# Side-chain replacements in a minibinder for a Bacillota alanine acetyltransferase

The starting design was a 94-residue helical minibinder, modelled against a largely strand-built surface of an alanine acetyltransferase from Bacillota.

Target sequence: MGYKIRKRTEEDVKEFITWTYDGIYSFYDNNIQQEKIDGFIQSVNSEKQFSVVDENNNLIGNCEFYNVEDDGETILAVGVQMKPSLTGQGNGSNFVHTVVEQGRELLNFSHLELAVVEFNKRAIRTYEKIGFKKKGKFDNEIRGNTYNFIIMAKDWR

Starting binder: PTPKEKALYQKLRDVLYNVTSSDDPKHKKTAKDQVAALEEILAMLKDIGTGSETTRRAIRQVEDLIEKLKAEPNSREYEYQFVLLLKSLAQDFS

The predicted pose of the binder on its target:
């Protein structure tokens, strides 16, 4: 199945904000009411935030590339979110590979990082398969709960 | 959302853009710049008041991160926490 990244549309954003996940993966819930969409709709104009679609323009997920500053150096990081109904079905590698390779074509980076919560072993295995390596860790509080995060990175030469 | 909450949301989005989306060298942010931004956000949170758990939690989180950045200004982990906190607060106050 061929995936592509493209600029987000208002209809994409309207769907993204409704996404919720089962069990422990509810950590990734968006679950934002439609009347609060204004804060998210600006992403349709972003040069760093995209939708991921299949050959028929069906939504697969979304991604965002963002800067992290480290002692005066700007590091590019990525966040990805797959459509809930497509998770856990072996689609993760194709999804992440598409985001990373096509993101590199658009943004021309040679180093990419991500932060992933430690309990998401499935995502970590996917990132390792694509060539990300563990580089660090930190704790982070989200909505009253503390989570362990792993920093992973990939380089191109 | 109240006018003060809308102002906070706009501030959060502005800071996020400056630190996450801009590649302009003038928009690269030091730990001092990050602390200054967080101190502005903290003042706005305190002006909203402590009537909700969401606001009380946000105040504590911002205070904690200010202390971390002052204590260890070159920490990549605290830089990730900075971005993640801004995103979470922007979602909470949208």
């Amino acid at each position: 199945m061929g995936y592509k990244i493209r600029k987000r549309t208002e209809e994409d954003v309207k769907e993204f904000i409704t996404w919720t996940y089962d069990g422990i993966y509810s950590f990734y819930d968006n679950n934002i009411q439609q009347e609060k969409i204004d804060g998210f709709i600006q992403s349709v104009n972003s040069e760093k935030q995209f939708s991921v679609v299949d050959e028929n323009n069906n939504l697969i997920g979304n991604c965002e590339f963002y800067n992290v500053e480290d002692d005066g150096e700007t590091i590019l990081a990525v966040g990805v979110q797959m459509k809930p109904s497509l998770t856990g079905q072996g689609n993760g590698s194709n999804f992440v590979h598409t985001v990373v390779e096509q993101g590199r074509e658009l943004l021309n980076f040679s180093h990419l990082e991500l932060a992933v919560v430690e309990f998401n072993k499935r995502a970590i295995r996917t990132y390792e398969k694509i060539g990300f390596k563990k580089k660090g860790k930190f704790d982070n509080e989200i909505r009253g709960n503390t989570y362990n995060f792993i920093i992973m990175a990939k380089d191109w030469r | 959302p109240t006018p003060k909450e809308k102002a906070l949301y706009q501030k959060l989005r502005d800071v996020l853009y400056n630190v996450t989306s801009s590649d302009d060298p003038k928009h690269k942010k030091t730990a001092k710049d990050q602390v200054a931004a967080l101190e502005e956000i903290l003042a706005m949170l305190k002006d909203i008041g402590t009537g909700s758990e969401t606001t009380r939690r946000a105040i504590r989180q911002v205070e904690d991160l200010i202390e971390k950045l002052k204590a260890e200004p070159n920490s990549r982990e605290y830089e990730y926490q900075f971005v993640l906190l801004l995103k979470s607060l922007a979602q909470d106050f949208s």

Helix 4 of the binder supplied most of the interface. Its Y80 lay among target V68, A77, A115, F138 and I151, with L84 alongside, while R76 formed salt bridges to target D70 and E113. Helix 3 met target E141 and R143, and the end of helix 1 and the following loop reached target Y66, N67 and K48. All structures and binding outcomes here are computational predictions, and none has been measured.

1. R76K, in helix 4, scored about level with the starting design and was not kept. Lysine preserved the salt bridges to target D70 and E113, although it lost arginine's contact with I151. Either positive side chain appeared to suit this acidic patch.

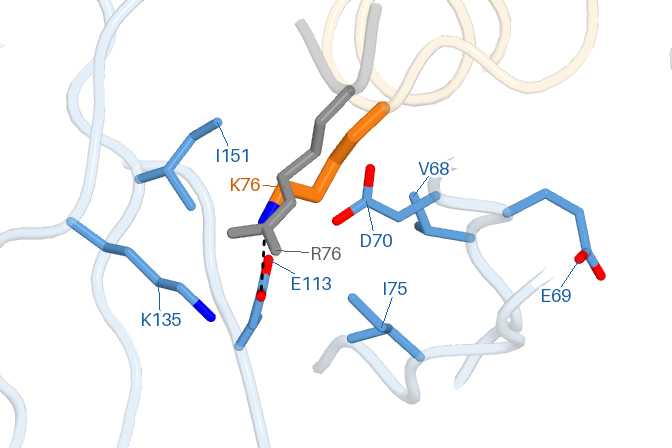
R76K is shown with the old side chain in gray, the new one in orange and target residues, including D70, E113 and I151, in blue. Dashes in these pictures mark polar contacts in a single prediction; the text counts only contacts that most of the models share.

2. With R76E, predicted affinity decreased sharply. The variant could not be placed reliably on the target, so its contacts were unknown. A likely cause was repulsion, since the replacement put a carboxylate where arginine had paired with the carboxylates of target D70 and E113.

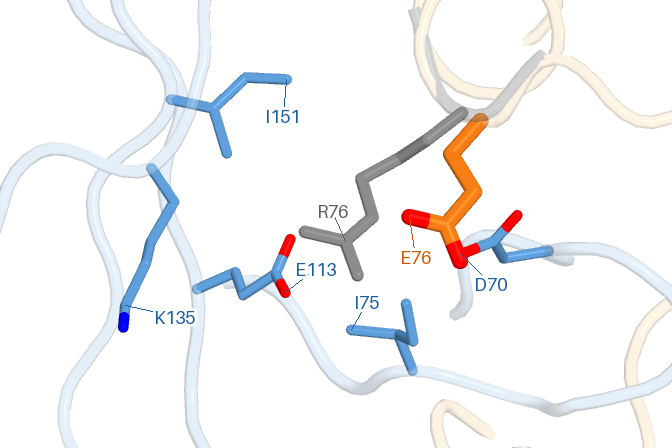
The R76E variant is laid onto the earlier design's pose, near target D70, E113 and K135.

3. D92E, late in helix 4, left predicted affinity essentially unchanged, and the starting design stayed in place. Aspartate had formed a salt bridge with target R143, whereas the longer glutamate simply rested against it. That suggested this particular ion pair contributed little.

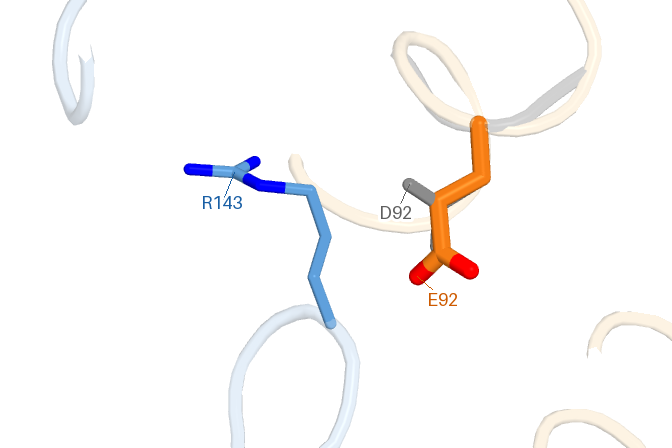
D92E appears beside target R143, with the old binder laid onto the new pose.

4. The helix 4 pair Y80I/K87R scored far below the starting design. Tyrosine had filled a hydrophobic patch and hydrogen-bonded to target E113, and lysine had paired with target E64; the variant had no dependable binding mode. Isoleucine lacks both the ring and the hydroxyl, which made it a likelier culprit than the charge-preserving K87R, but this step did not separate them.

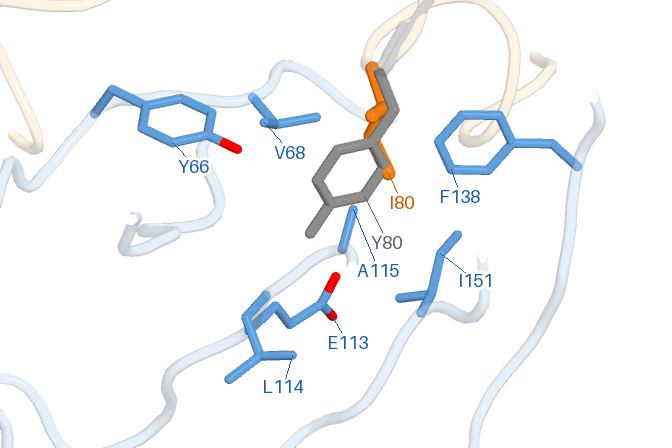
Y80I is overlaid on the earlier design's pose among target V68, E113, A115, F138 and I151.

5. Q61K, in helix 3, was expected to reduce affinity greatly. Like glutamine, lysine lay against target E141 and hydrogen-bonded to its backbone. Elsewhere, binder R76 moved from target I151 to I75, and binder E77 picked up I151. These modest rearrangements did not explain so large a drop.

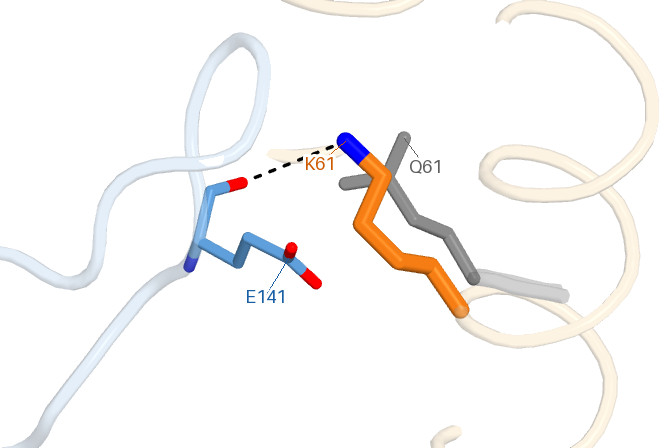
Q61K is shown next to target E141.

6. Predicted affinity increased with L84F in helix 4, making this the best design so far. Leucine had touched target F138 and N140, while phenylalanine reached A115, F138 and F149. The larger ring probably filled this hydrophobic, partly aromatic surface more completely. Binder Y9 and R13 also gained hydrogen bonds to target D38 and Q42, respectively, although the salt bridge from binder D92 to target R143 was lost. L84F was carried forward.

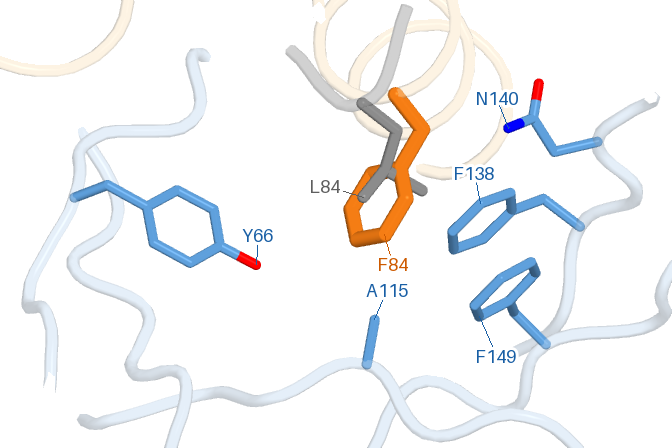
L84F is drawn with target Y66, A115, F138, N140 and F149.

7. K29M, in the loop after helix 1, scored below the L84F design and was set aside. Both lysine and methionine only grazed target E69, so the local contacts offered little explanation. Farther away, binder Y9 and R13 lost their hydrogen bonds and binder A90 left target E35, while binder K28 gained a hydrogen bond to target T74.

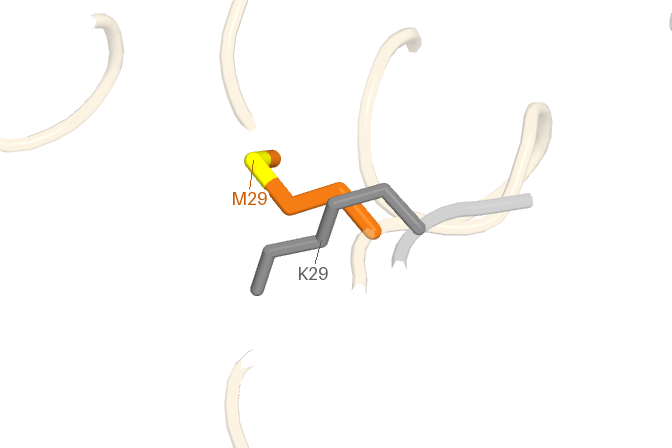
K29M is shown with the old binder laid onto the new pose and no target residue close enough to draw.

8. R76M brought a large decrease in predicted affinity relative to the L84F design. Arginine had bridged target D70 and E113 while leaning on I75, and no trustworthy pose emerged for the variant. Methionine offers similar length but a nonpolar end, presumably a poor neighbour for those carboxylates.

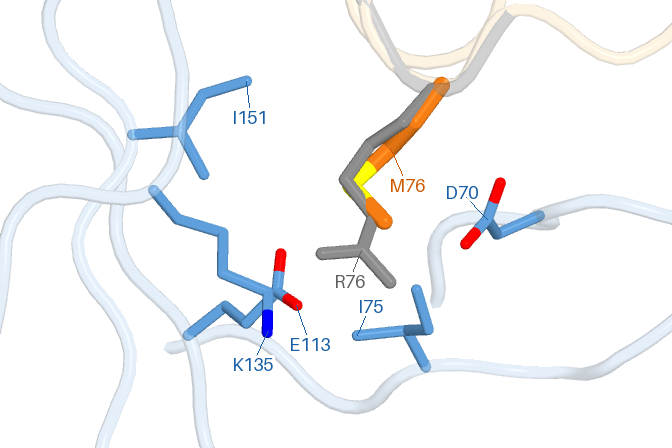
The R76M variant is superimposed on the earlier design's pose beside target D70, I75 and E113.

9. R76F/V83H, both in helix 4, scored far below the best design so far. The binder shifted, and F76 lay against target K135 and I151 without arginine's salt bridges. H83 retained valine's contact with target Y66, but binder A90 and Q91 lost contacts with target E35 and Q33. A nonpolar residue at 76 may again have been the problem, though the histidine could have contributed.

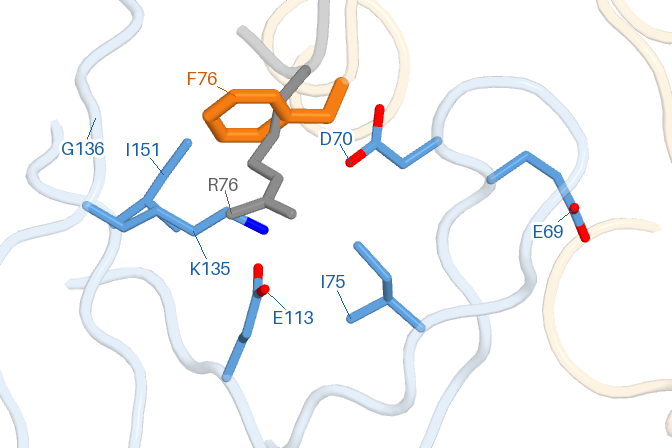
R76F appears with target residues including D70, E113, K135 and I151.

10. Together, T20N/Q61R were expected to reduce affinity. In helix 1, asparagine still touched target Y66, but the backbone hydrogen bond with target N67 disappeared. In helix 3, arginine kept the bond to the target E141 backbone and added a salt bridge to E141 and a hydrogen bond to N140. The lost backbone pairing may have outweighed these gains, or position 61 may have disfavored a positive residue, as step 5 hinted.

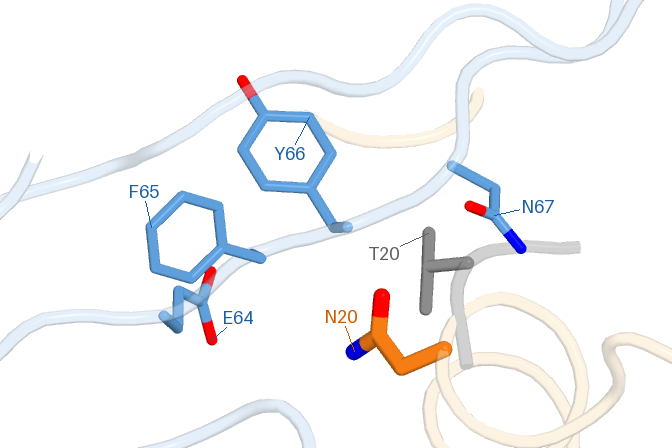
T20N is shown alongside target E64, F65, Y66 and N67.

11. Predicted affinity decreased with L85Y in helix 4. Tyrosine settled against target N140, which leucine had only brushed, but binder Q91 lost its hydrogen bond to target Q33 and binder S94 lost contact with target E35. The extra bulk may have gained a local contact at the expense of the binder's C-terminal end.

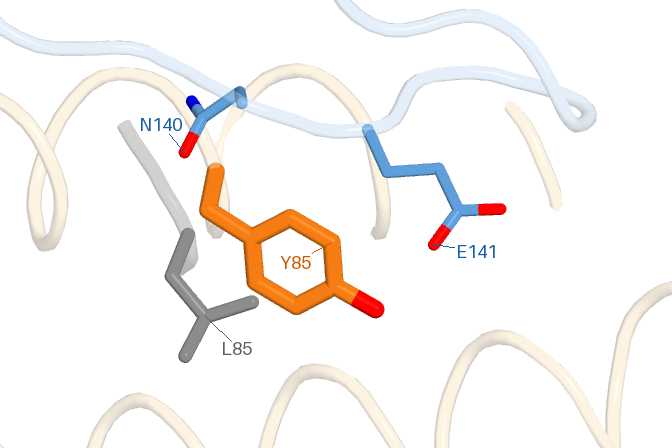
L85Y is drawn beside target N140 and E141.

12. E79A, in helix 4, scored above the L84F design and was kept in the new best design so far. Glutamate had sat against target E69, whereas alanine touched D70. Removing a negative charge beside this acidic stretch plausibly relieved repulsion and let neighbours settle in: binder K29, A31 and Q34 gained hydrogen bonds involving backbone atoms with target G72, D71 and E69, respectively. The improvement came despite losing the salt bridge from binder K87 to target E64 and the contact of binder V83 with target Y66.

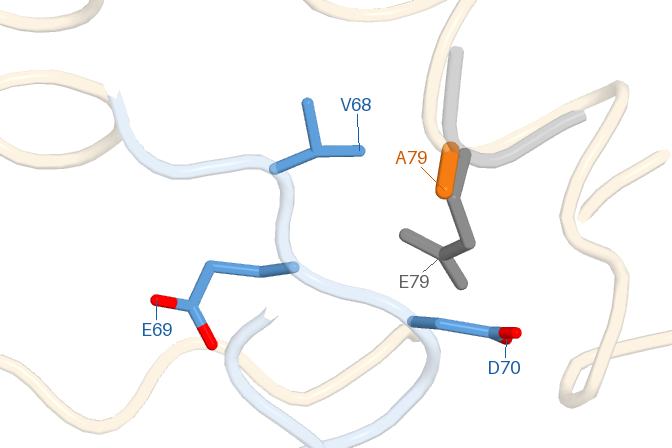
E79A is shown with target V68, E69 and D70.

13. K29M/Y80W made no appreciable difference to predicted affinity, so the E79A/L84F design remained the reference. Methionine reproduced lysine's contacts with target E69 and G72. Tryptophan kept tyrosine's partners, including the hydrogen bond to target E113, and extended to Y66, A77 and L114. The patch seemed able to hold a larger aromatic ring, but binder D23, N74 and S75 lost hydrogen bonds, and the paired replacements could have masked each other's effects.

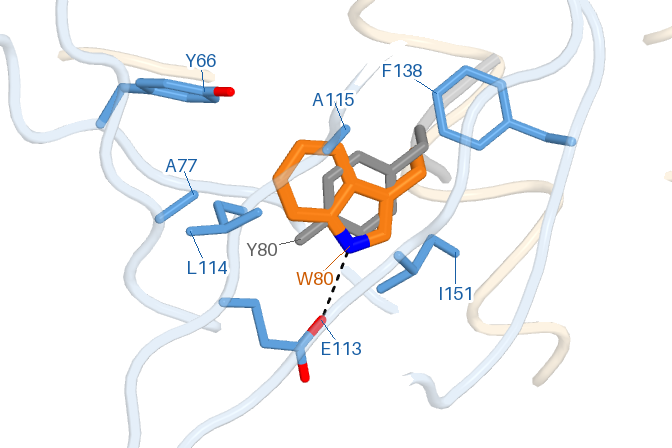
Y80W appears among target Y66, A77, E113, L114, A115, F138 and I151.

14. Q61M/R76N scored on a par with the best design so far and was not adopted. Methionine stayed against target E141 without glutamine's hydrogen bond. Asparagine gave up the salt bridges to target D70, E73 and E113 and made only glancing contacts. New hydrogen bonds from the binder's F84 backbone to target N140, and from its S88 to the target E141 backbone, may have compensated. A positive charge at 76 was therefore dispensable in this setting, perhaps because a small polar residue sits more easily near acids than a hydrophobic or negative one.

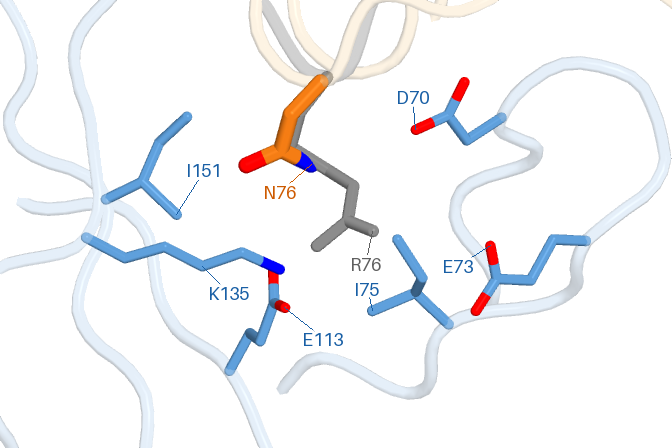
R76N is shown near target D70, E73, I75 and E113.

15. Y80R was expected to reduce affinity compared with the E79A/L84F design. Arginine formed a salt bridge with target E113 and a hydrogen bond to Y66, and it still touched V68, F138 and I151, but no longer A115. On this mostly hydrophobic patch, charge pairing apparently could not make up for a broad aromatic face.

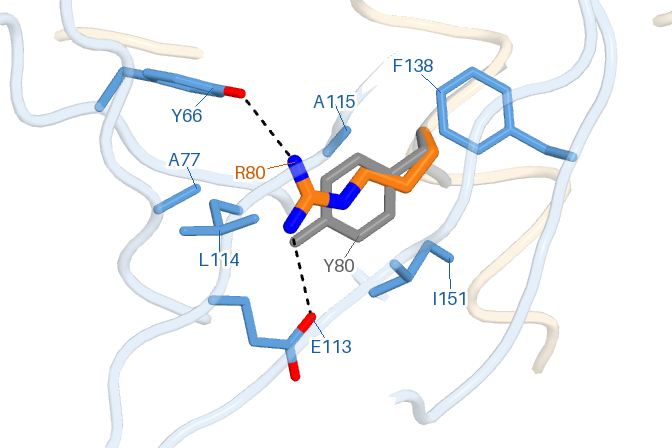
Y80R is drawn with target residues including Y66, E113, A115 and F138.

16. S21Q/K29M increased predicted affinity, and both replacements joined the best design so far. At the end of helix 1, serine had scarcely reached target K48, whereas the longer glutamine hydrogen-bonded to Q49, E64 and the backbone of F65. M29 kept the contacts with target E69 and G72 and added a hydrogen bond from its own backbone to E69. Binder Y17 and V19 also came against target Q42 and E69. Glutamine's network was an appealing explanation, but S21Q was never tried alone, and K29M had been tried alone only before E79A.

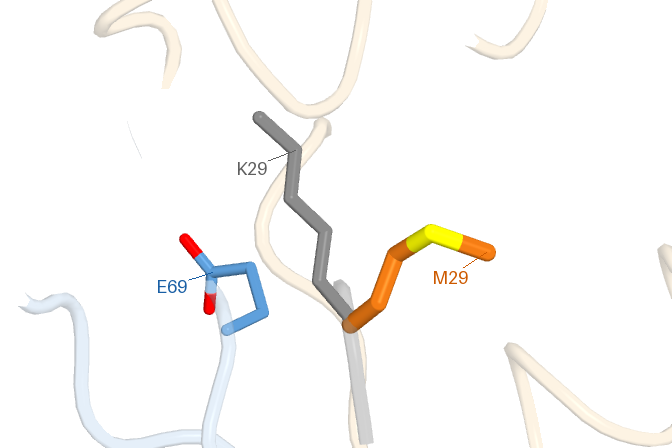
K29M is shown next to target E69.

17. N74D, in the loop before helix 4, left predicted affinity about where it was and was not carried forward. Asparagine's hydrogen bond to target D70 vanished, as did the one from the binder's S75 backbone, and aspartate remained at the fringe of target D70 and D71. These loop bonds seemed to matter little.

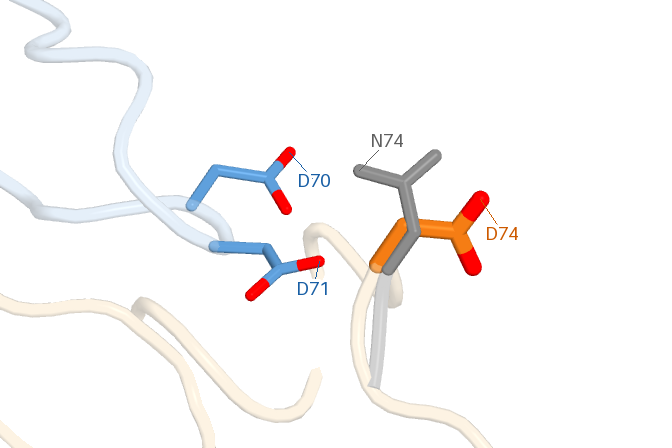
N74D appears beside target D70 and D71.

18. R60H, in helix 3, scored about the same as the best design so far and was not retained. Arginine had formed a salt bridge with target E141 in the starting design but by now hardly reached it, and histidine made no consistent target contact. There was probably little left to lose at this position.

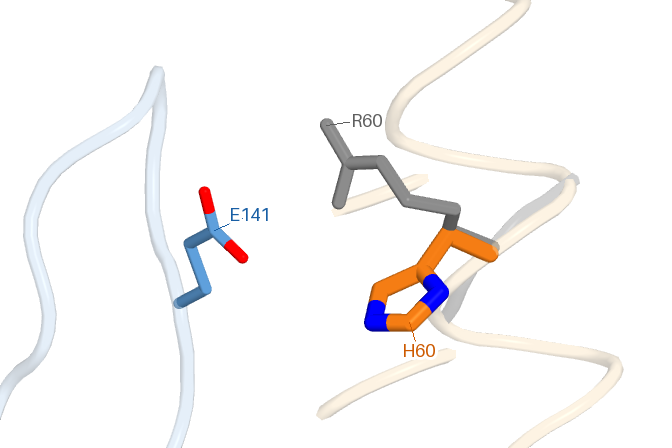
R60H is drawn with target E141.

The best design overall came from step 16. It carried S21Q/K29M/E79A/L84F, scored far above the starting design and had a confidently predicted interface.

Final binder: PTPKEKALYQKLRDVLYNVTQSDDPKHKMTAKDQVAALEEILAMLKDIGTGSETTRRAIRQVEDLIEKLKAEPNSREYAYQFVFLLKSLAQDFS

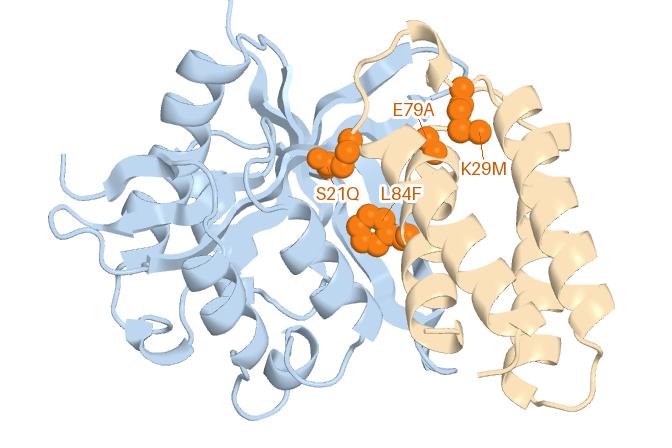
The whole final complex is shown with the target in pale blue, the binder in pale orange and the side chains that differ from the start as orange spheres.

For this target, the predictions favored an aromatic centre on binder helix 4. Tyrosine at 80 covered target V68, A115, F138 and I151 while hydrogen-bonding to E113, and phenylalanine at 84 extended that coverage to target F149. Tryptophan at 80 was tolerated within a pair of replacements, whereas arginine, and the pair containing isoleucine, scored lower.

Beside that centre, the target's acidic E69, D70, E73 and E113 shaped the preferences. Binder position 79 did better with small, neutral alanine than with glutamate. Position 76 suited arginine or lysine and tolerated asparagine in one later combination, while variants with an acidic or hydrophobic residue there fared very poorly.

Around the edges, the predictions favored glutamine at binder position 21 together with methionine at 29, and retaining T20, whose backbone paired with target N67, and Q61, which bonded to the target E141 backbone. Variants with a positive residue at 61 or tyrosine at 85 were disfavored, even when they added contacts. Binder positions 60, 74 and 92 were indifferent to the replacements tried.